# Fitting a nanobody to 8-oxo-dGTP diphosphatase

Our target is an 8-oxo-dGTP diphosphatase from Actinomycetota, a type of enzyme that clears away an oxidized nucleotide.

Here is its sequence: MESVVAGVLLRAGREVLLARRSTTHAGFWEFPGGLVEPNELPEQAIIREFHEEFLVDVRVLRKVDFTYALSIERELHFFLLSAEHDPQVTHHSHDQIAWITEQSILPGDVLPADLAALPVIWQALVDVV

And here is our starting nanobody: QVQLQESGGGLVQPGGSLRLSCAASGDLSIIDLVGWYRQAPGHQRELVAVKTSGGLIYYTESVKGRFTISRDNARKMVYLQMNSLKPEDTAVYYCNAFRVLLRPGDDGFDRYWGQGTQVTVSS

The predicted pose of the binder on its target:
């Protein structure tokens, strides 16, 4: 069982970051992330992924109480994140970003795992802020 | 393969109610997410509601408290109960389903759409 991590980067106004994929499933929006590497903790993985993809150093606030089976070999875990600086689009795996709130119309099609996570994520924000 | 067909649309007065139905041909029990989208003329298709196989539900803000999504796997049906309808709810409503492809080394999915049913709310 491989762990995949996704980050819910939070900023003022209860906004969270979605990013549009430009590679596999191009055009779909997601909470960004990636695979946990060998000898890496899940929290280390999401910090590394955000540094690589968005040139931003994030802090893990807590794990979201939600897991999604991507396949028989992979599970997706979500982490609430904060940062001191805005992310930058590097155009490696994502070509757009959008900040959304619970009241937002979604910026486009969202991947199934991330759609399924939204209700739990919005509830988790109530608990933090 | 799953095929979806919507029904239950129509013309209704503001404040009225409609119940949309979505019949699936195939095994709806292996579908991870079911949902309803809508598209008004000149607008992009937008998510209205989604329900997971685990029972979690998301509604877009403009419909919370007025719309209810439900799913009946035995009858292969997905429903959208729409109450307190407003003119801005006027759109073609599409049923949607996602199937996660659970194969070794594959994290893909299949997405299925119905052909749509028109809902018109006019004063």
């Amino acid at each position: 069982m491989e762990s995949v991590v996704a980050g819910v980067l939070l900023r003022a106004g209860r906004e969270v970051l979605l990013a549009r994929r430009s590679t596999t499933h191009a055009g779909f929006w997601e909470f960004p992330g990636g695979l946990v590497e060998p000898n890496e903790l899940p929290e280390q993985a999401i910090i590394r992924e955000f540094h690589e993809e968005f040139l931003v150093d994030v802090r893990v606030l807590r794990k979201v109480d939600f897991t999604y089976a991507l396949s028989i070999e992979r599970e997706l875990h979500f982490f609430l994140l904060s940062a001191e600086h805005d992310p930058q689009v590097t155009h490696h795996s994502h070509d757009q970003i959008a900040w959304i709130t619970e009241q937002s119309i979604l910026p486009g099609d969202v991947l199934p795992a991330d759609l399924a996570a939204l209700p739990v994520i919005w509830q988790a924000l109530v608990d933090v802020v | 393969q799953v095929q979806l067909q919507e029904s239950g649309g129509g013309l209704v007065q503001p404040g009225g109610s409609l119940r949309l139905s979505c019949a699936a041909s195939g095994d709806l029990s292996i579908i991870d997410l079911v949902g309803w989208y809508r598209q008004a003329p000149g607008h992009q298709r937008e998510l209205v509601a989604v329900k997971t196989s685990g029972g979690l539900i998301y509604y877009t803000e403009s419909v919370k408290g007025r719309f209810t999504i439900s799913r009946d796997n035995a009858r292969k049906m997905v429903y959208l109960q729409m109450n307190s309808l407003k003119p801005e709810d006027t759109a073609v409503y599409y049923c949607n389903a996602f199937r996660v492809l659970l194969r070794p080394g594959d994290d893909g999915f299949d997405r299925y759409w119905g052909q749509g049913t028109q809902v018109t709310v006019s004063s």

The site includes a largely hydrophobic helical stretch from target Pro112 to Trp122, strands carrying Phe28 and Tyr68 to Arg74, and neighbouring loops. We number each chain sequentially, without an antibody scheme.

Every structure and binding outcome here comes from computation, and none from measurement. Each mutant is built on the best design so far, the current lead. Replacements are always in the binder, and I'll flag the target's residues as we go.

## 1. Positions 98, 106 and 108

We begin in CDR3, changing phenylalanine 98 to tryptophan, aspartate 106 to serine and glycine 108 to tyrosine. Phe98 rests on target Pro112 and Leu115, while the other two only graze the surface.

Scored against the start, this mutant is predicted to bind better, and becomes the current lead. Trp98 trades target Leu115 for Phe28, Ser106 stays peripheral, and Tyr108 finds no steady partner. These contacts don't explain the gain.

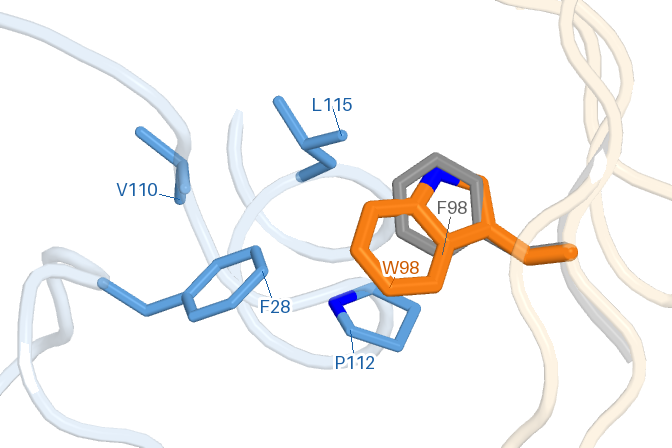
Phenylalanine 98 to tryptophan near target Phe28, Pro112 and Leu115, with the old side chain gray, the new one orange and the target blue. Only one of the repeated predictions is pictured each time, with dashes for its possible hydrogen bonds; the text counts only contacts that most of the models share.

## 2. Positions 57, 102 and 107

Next come isoleucine 57 to proline, leucine 102 to glutamate and aspartate 107 to glycine. Ile57 brushes target Pro119, Leu102 touches target Ser71, and Asp107 now has no stable contact.

The predicted advantage goes to the current lead, by far. Glu102 adds target Ile72 and Gly107's backbone hydrogen-bonds to target His25, but binder Leu56 and Pro104 lose contacts. Proline and glycine may both disturb their loops.

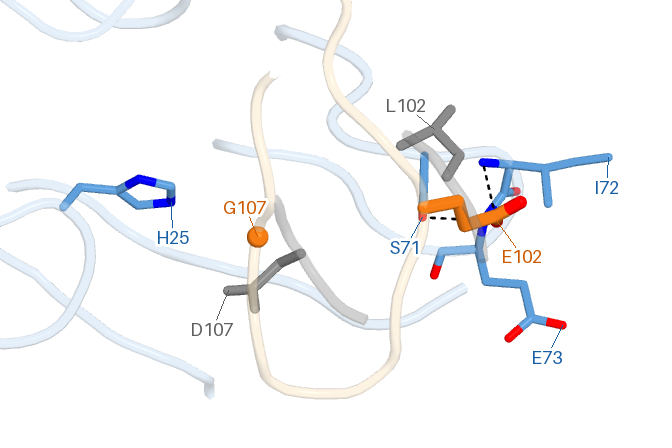
Leucine 102 to glutamate and aspartate 107 to glycine near target His25, Ser71 and Ile72, with the old binder laid onto the new pose.

## 3. Position 33

In CDR1, we change leucine 33 to lysine. The leucine lies against target Pro112 and Leu115.

The binder is now predicted to bind far less readily, and has no reliable pose. Burying a charge against that nonpolar patch is probably too costly.

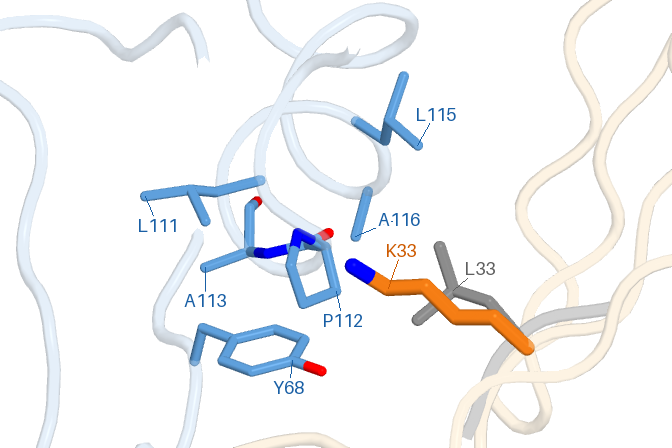
Leucine 33 to lysine, laid onto the earlier pose near target Pro112, Leu115 and Ala116.

## 4. Position 98

Now we take tryptophan 98 to phenylalanine, its original identity. The tryptophan contacts target Phe28 and Pro112.

With the current lead as baseline, this raises predicted affinity, so we keep it. Phe98 touches target Pro112 and regains Leu115, suggesting that the smaller ring fits better. The first mutant's gain therefore probably came from position 106, 108 or both.

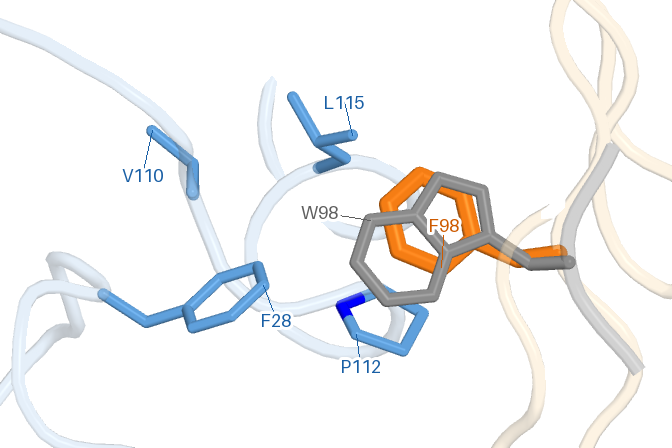
Tryptophan 98 to phenylalanine beside target Phe28, Pro112 and Leu115.

## 5. Position 56

In CDR2, we try leucine 56 to valine. Leu56 reaches target Phe66 and Val120.

This replacement sharply reduces predicted binding. Val56 touches target Pro119 instead, while binder Phe98 and Leu102 also lose contacts. Valine seems too short to span the gap.

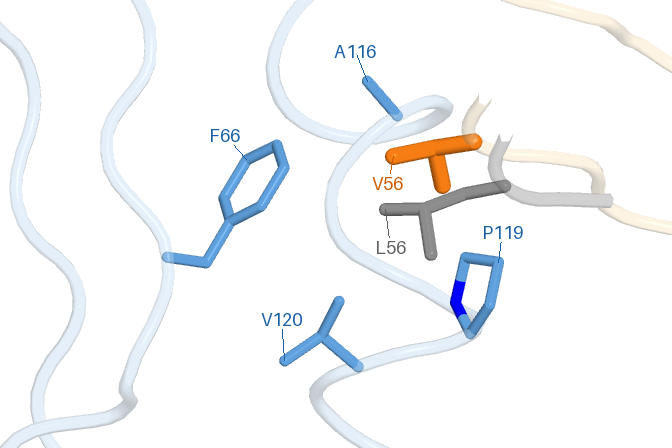
Leucine 56 to valine among target Phe66, Pro119 and Val120.

## 6. Position 107

Back in CDR3, we change aspartate 107 to tyrosine. In this lead, the aspartate leans on target Leu70.

The mutant's computed binding is judged better, and it takes the lead. Tyr107 packs against target Leu70 and Pro112, hydrogen-bonds to the backbone of target Ala113, and uses its own backbone to bond with target His25. A ring with a polar tip plausibly suits this mixed surface.

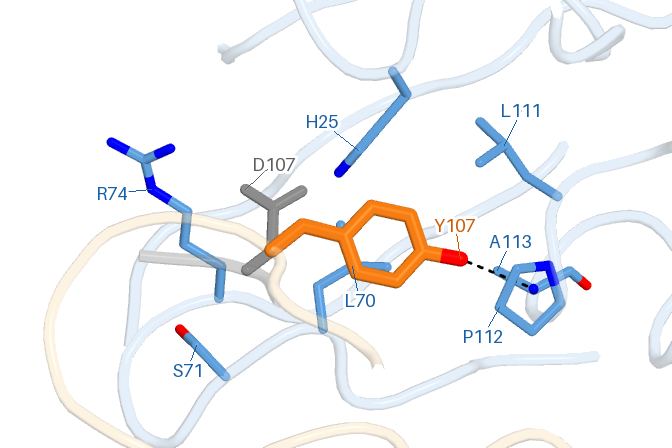
Aspartate 107 to tyrosine among target His25, Leu70, Pro112 and Ala113.

## 7. Positions 33, 58 and 106

Here we combine leucine 33 to isoleucine, tyrosine 58 to methionine and serine 106 to aspartate. Leu33 meets target Pro112 and Leu115, and Tyr58 covers target Leu118, Pro119 and Trp122. Ser106 skims target Leu70, Ser71 and Arg74.

The predicted advantage goes to the mutant, and all three carry forward. Ile33 adds target Ala116, Met58 gives up target Trp122, and Asp106 forms a salt bridge with target Arg74. Binder Val50 also reaches target Leu115. Packing and charge pairing may both help, but we can't divide the credit.

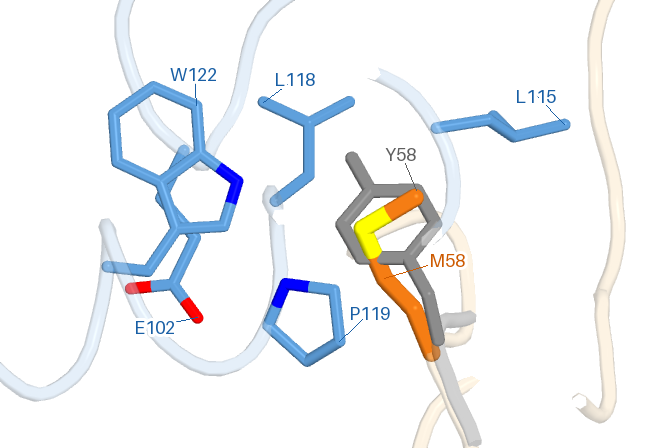
Tyrosine 58 to methionine beside target Leu118, Pro119 and Trp122.

## 8. Positions 58, 103 and 107

We now change methionine 58 to tyrosine, arginine 103 to glutamate and tyrosine 107 to aspartate. Met58 sits on target Leu118 and Pro119, Arg103 pairs backbone to backbone with target Ile72, and Tyr107 bridges target His25, Leu70, Pro112 and Ala113.

This version is expected to bind much less readily than the current lead. Tyr58 keeps both contacts, but Glu103 loses the backbone bond and Asp107 merely brushes target His25. A loosened CDR3 is the likely cause.

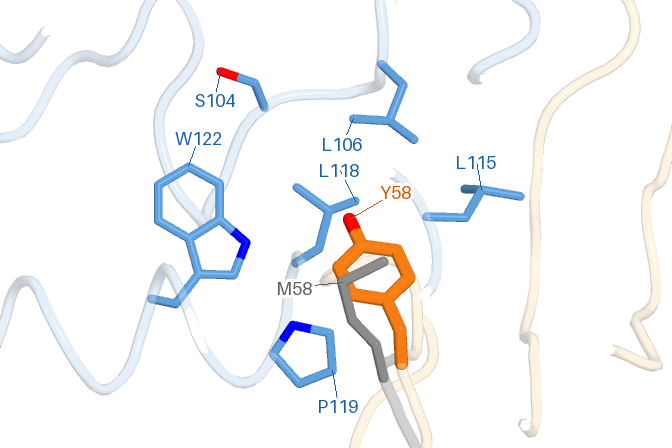
Methionine 58 to tyrosine near target Leu118, Pro119 and Trp122.

## 9. Positions 101, 109 and 111

Take leucine 101 to glutamine, phenylalanine 109 to asparagine and arginine 111 to asparagine. Leu101 grazes target Leu70, and Phe109 nestles among target His25, Phe28, Leu111 and Pro112. Arg111 lies on target Phe28 and forms a salt bridge with target Asp109.

Relative to the current lead, predicted affinity falls steeply, and no convincing pose emerges. We have removed a ring and a charge pair together, and either loss could matter.

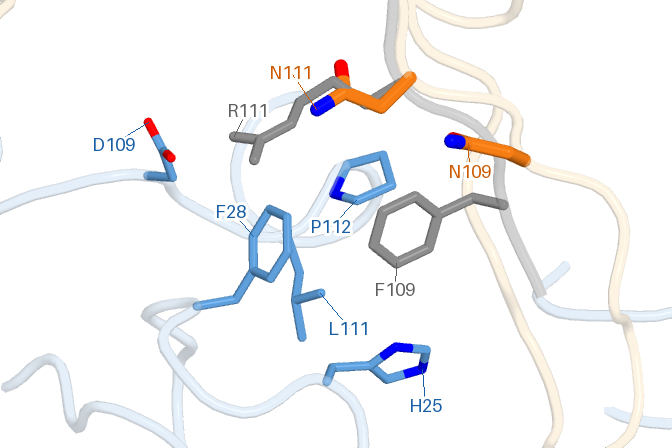
Phenylalanine 109 and arginine 111 to asparagine, laid onto the earlier pose near target Phe28, Asp109 and Pro112.

## 10. Position 109

Now consider phenylalanine 109 to arginine alone, in that pocket of target His25, Phe28, Leu111 and Pro112.

The replacement greatly reduces modelled binding, leaving no dependable pose. A flexible, charged side chain is presumably a poor substitute for a ring in these mostly nonpolar surroundings.

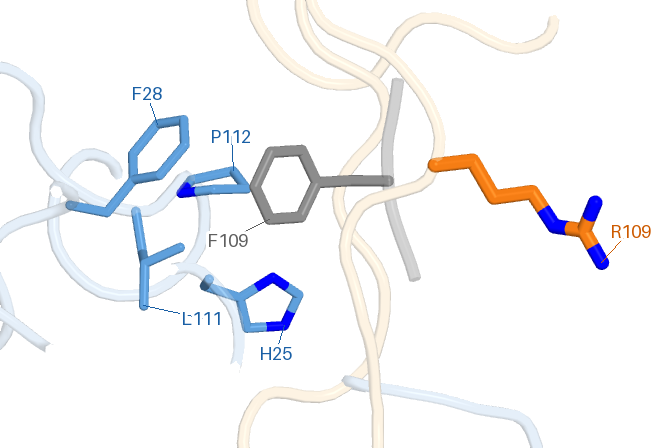
Phenylalanine 109 to arginine, laid onto the earlier pose among target His25, Phe28, Leu111 and Pro112.

## 11. Position 111

Next is arginine 111 to tyrosine, where the arginine engages target Phe28 and Asp109.

Against the current lead, predicted binding is judged far worse, and the pose is uncertain. Tyrosine could pack against a ring but cannot form the salt bridge, so the positive charge probably matters.

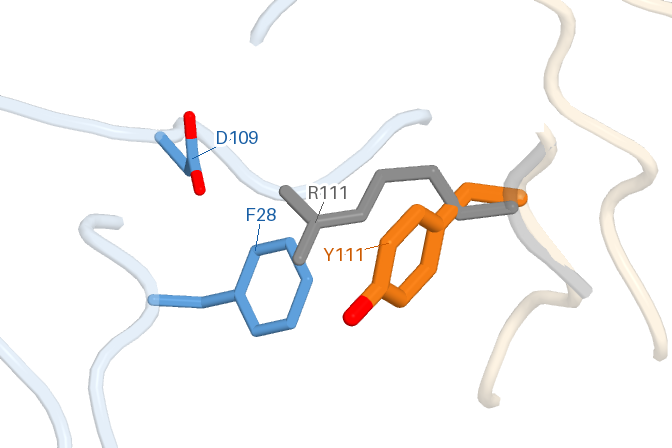
Arginine 111 to tyrosine, laid onto the earlier pose beside target Phe28 and Asp109.

## 12. Position 109

We try phenylalanine 109 to leucine, again where the ring meets target His25, Phe28, Leu111 and Pro112.

The current lead holds a large predicted advantage, and the mutant has no trustworthy pose. Hydrophobicity alone appears insufficient, and the pocket likely needs the ring's size and flat shape.

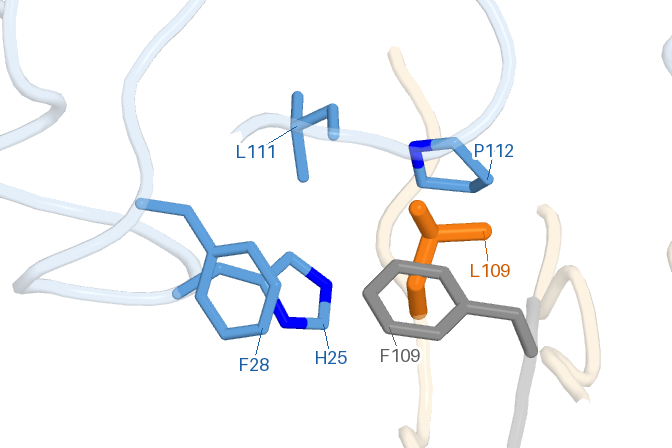
Phenylalanine 109 to leucine among target His25, Phe28, Leu111 and Pro112.

## 13. Positions 57, 103 and 107

This mutant carries isoleucine 57 to leucine, arginine 103 to tyrosine and tyrosine 107 to arginine. Ile57 skims target Pro119, Arg103 bonds to target Ile72, and Tyr107 contacts target His25, Leu70, Pro112 and Ala113.

It is predicted to bind far less readily. Leu57 remains marginal, and Arg107 gains salt bridges to target Glu30 and Asp114. However, position 103 loses its backbone bond, binder Gly105 its bonds to target Ser71 and Glu73, and binder Asp106 its salt bridge. The new charge pairs apparently cannot repay those losses.

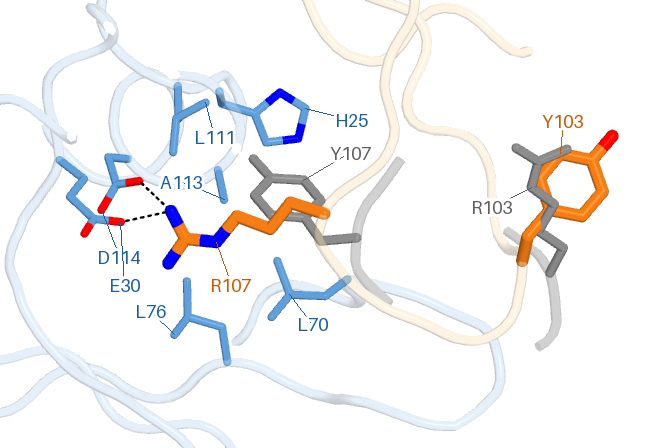
Tyrosine 107 to arginine and arginine 103 to tyrosine near target Glu30, Leu70 and Asp114.

## 14. Positions 33, 58 and 103

Now we have isoleucine 33 to leucine, methionine 58 to tyrosine and arginine 103 to glutamate. Ile33 touches target Pro112, Leu115 and Ala116, Met58 touches target Leu118 and Pro119, and Arg103 holds target Ile72.

Together they lower predicted affinity from the current lead's baseline. All those contacts survive and Tyr58 adds target Trp122, though binder Val50 leaves target Leu115. So little changes that the cause is unclear.

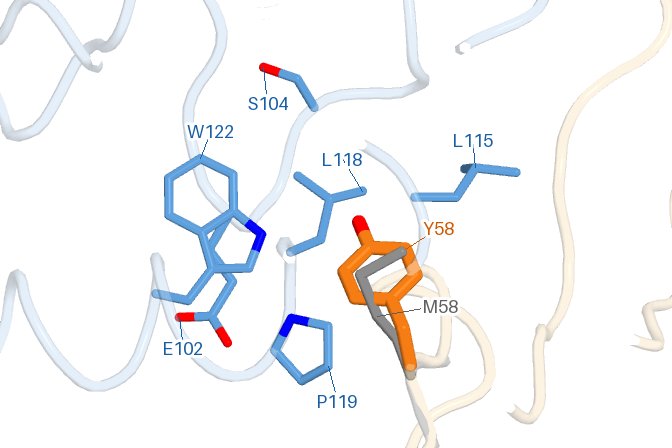
Methionine 58 to tyrosine beside target Leu118, Pro119 and Trp122.

## 15. Positions 50, 105 and 109

We change valine 50 to proline, glycine 105 to serine and phenylalanine 109 to tryptophan. Val50 contacts target Leu115, Gly105's backbone bonds to target Ser71 and Glu73, and Phe109 occupies the pocket by target Phe28.

The combination severely reduces predicted binding, with no credible pose. Proline could distort a strand, serine could strain a turn, and tryptophan could crowd the pocket; we can't tell which.

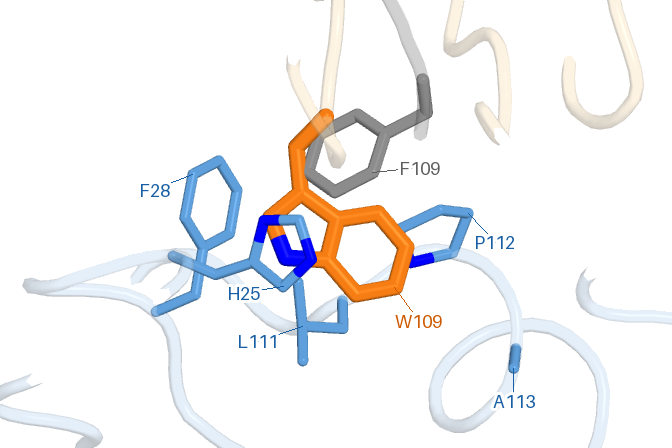
Phenylalanine 109 to tryptophan, laid onto the earlier pose near target His25, Phe28, Leu111 and Pro112.

## 16. Positions 100, 104 and 107

Consider valine 100 to lysine, proline 104 to glutamine and tyrosine 107 to asparagine. Val100 touches target Tyr68 and Pro112, Pro104 touches target Ile72, and Tyr107 links target His25, Leu70, Pro112 and Ala113.

Computed binding is judged about equivalent, so the current lead stays. Asn107 retains only target His25, but new hydrogen bonds join Lys100 to target Ala69's backbone, Gln104 to target Glu73, and binder Asp32 to target Tyr68. These may offset the lost packing.

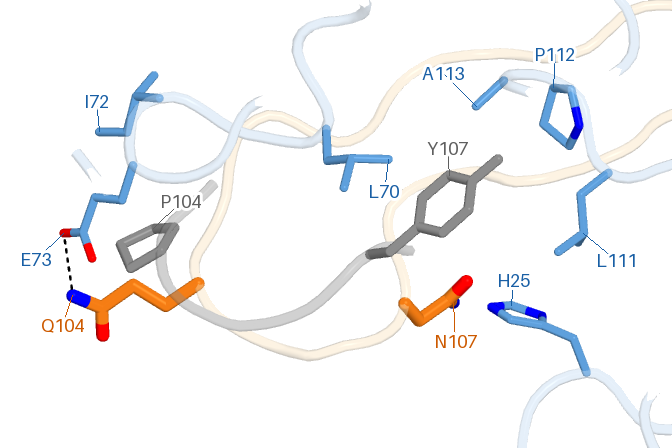
Tyrosine 107 to asparagine and proline 104 to glutamine near target His25, Ile72 and Glu73.

## 17. Positions 100, 103 and 107

Here are valine 100 to aspartate, arginine 103 to serine and tyrosine 107 to aspartate. Val100 meets target Tyr68 and Pro112, Arg103 bonds to target Ile72, and Tyr107 again spans target His25, Leu70, Pro112 and Ala113.

The predicted advantage lies with the current lead. All three new residues make only glancing contact. Binder Tyr108 steps in at target Leu70, Pro112 and Ala113, which may soften the loss.

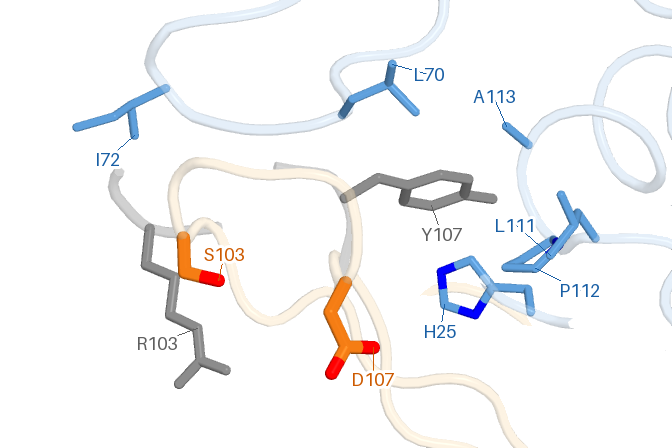
Tyrosine 107 to aspartate and arginine 103 to serine near target His25, Leu70, Ile72 and Pro112.

## What this target wants

Our best design is mutant 7, predicted to bind far better than the start, with a confidently modelled interface. It differs by Ile33, Met58, Tyr107 and Tyr108.

Its sequence is: QVQLQESGGGLVQPGGSLRLSCAASGDLSIIDIVGWYRQAPGHQRELVAVKTSGGLIMYTESVKGRFTISRDNARKMVYLQMNSLKPEDTAVYYCNAFRVLLRPGDYYFDRYWGQGTQVTVSS

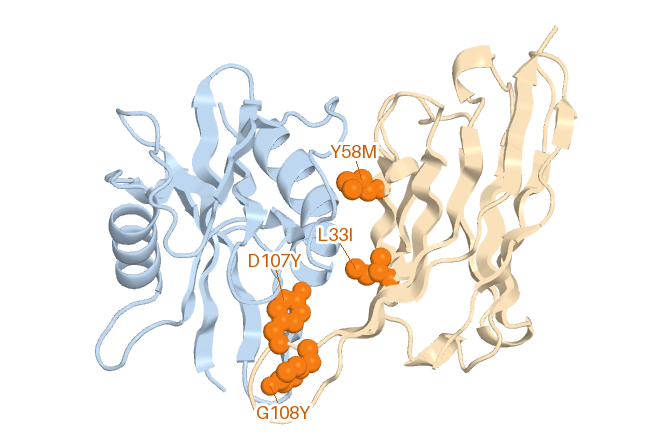
The final complex, with the target pale blue, the binder pale orange and side chains that differ from the start as orange spheres.

The predictions favor hydrophobic cover for the target's helical stretch: isoleucine or leucine at binder position 33, leucine at 56, methionine at 58 on less direct evidence, and phenylalanine at 98. Beside target Phe28, they favor Phe109 in the pocket and Arg111 paired with target Asp109.

They also favor a CDR3 that keeps its backbone bonds to target Ser71 through Glu73, with Asp106 facing target Arg74. Tyrosine suits position 107, although asparagine gives a predicted tie when accompanied by Lys100 and Gln104.

On these predictions, avoid burying charge at 33 or 109, shortening 56, enlarging 98, or removing the ring at 109 or the charge at 111.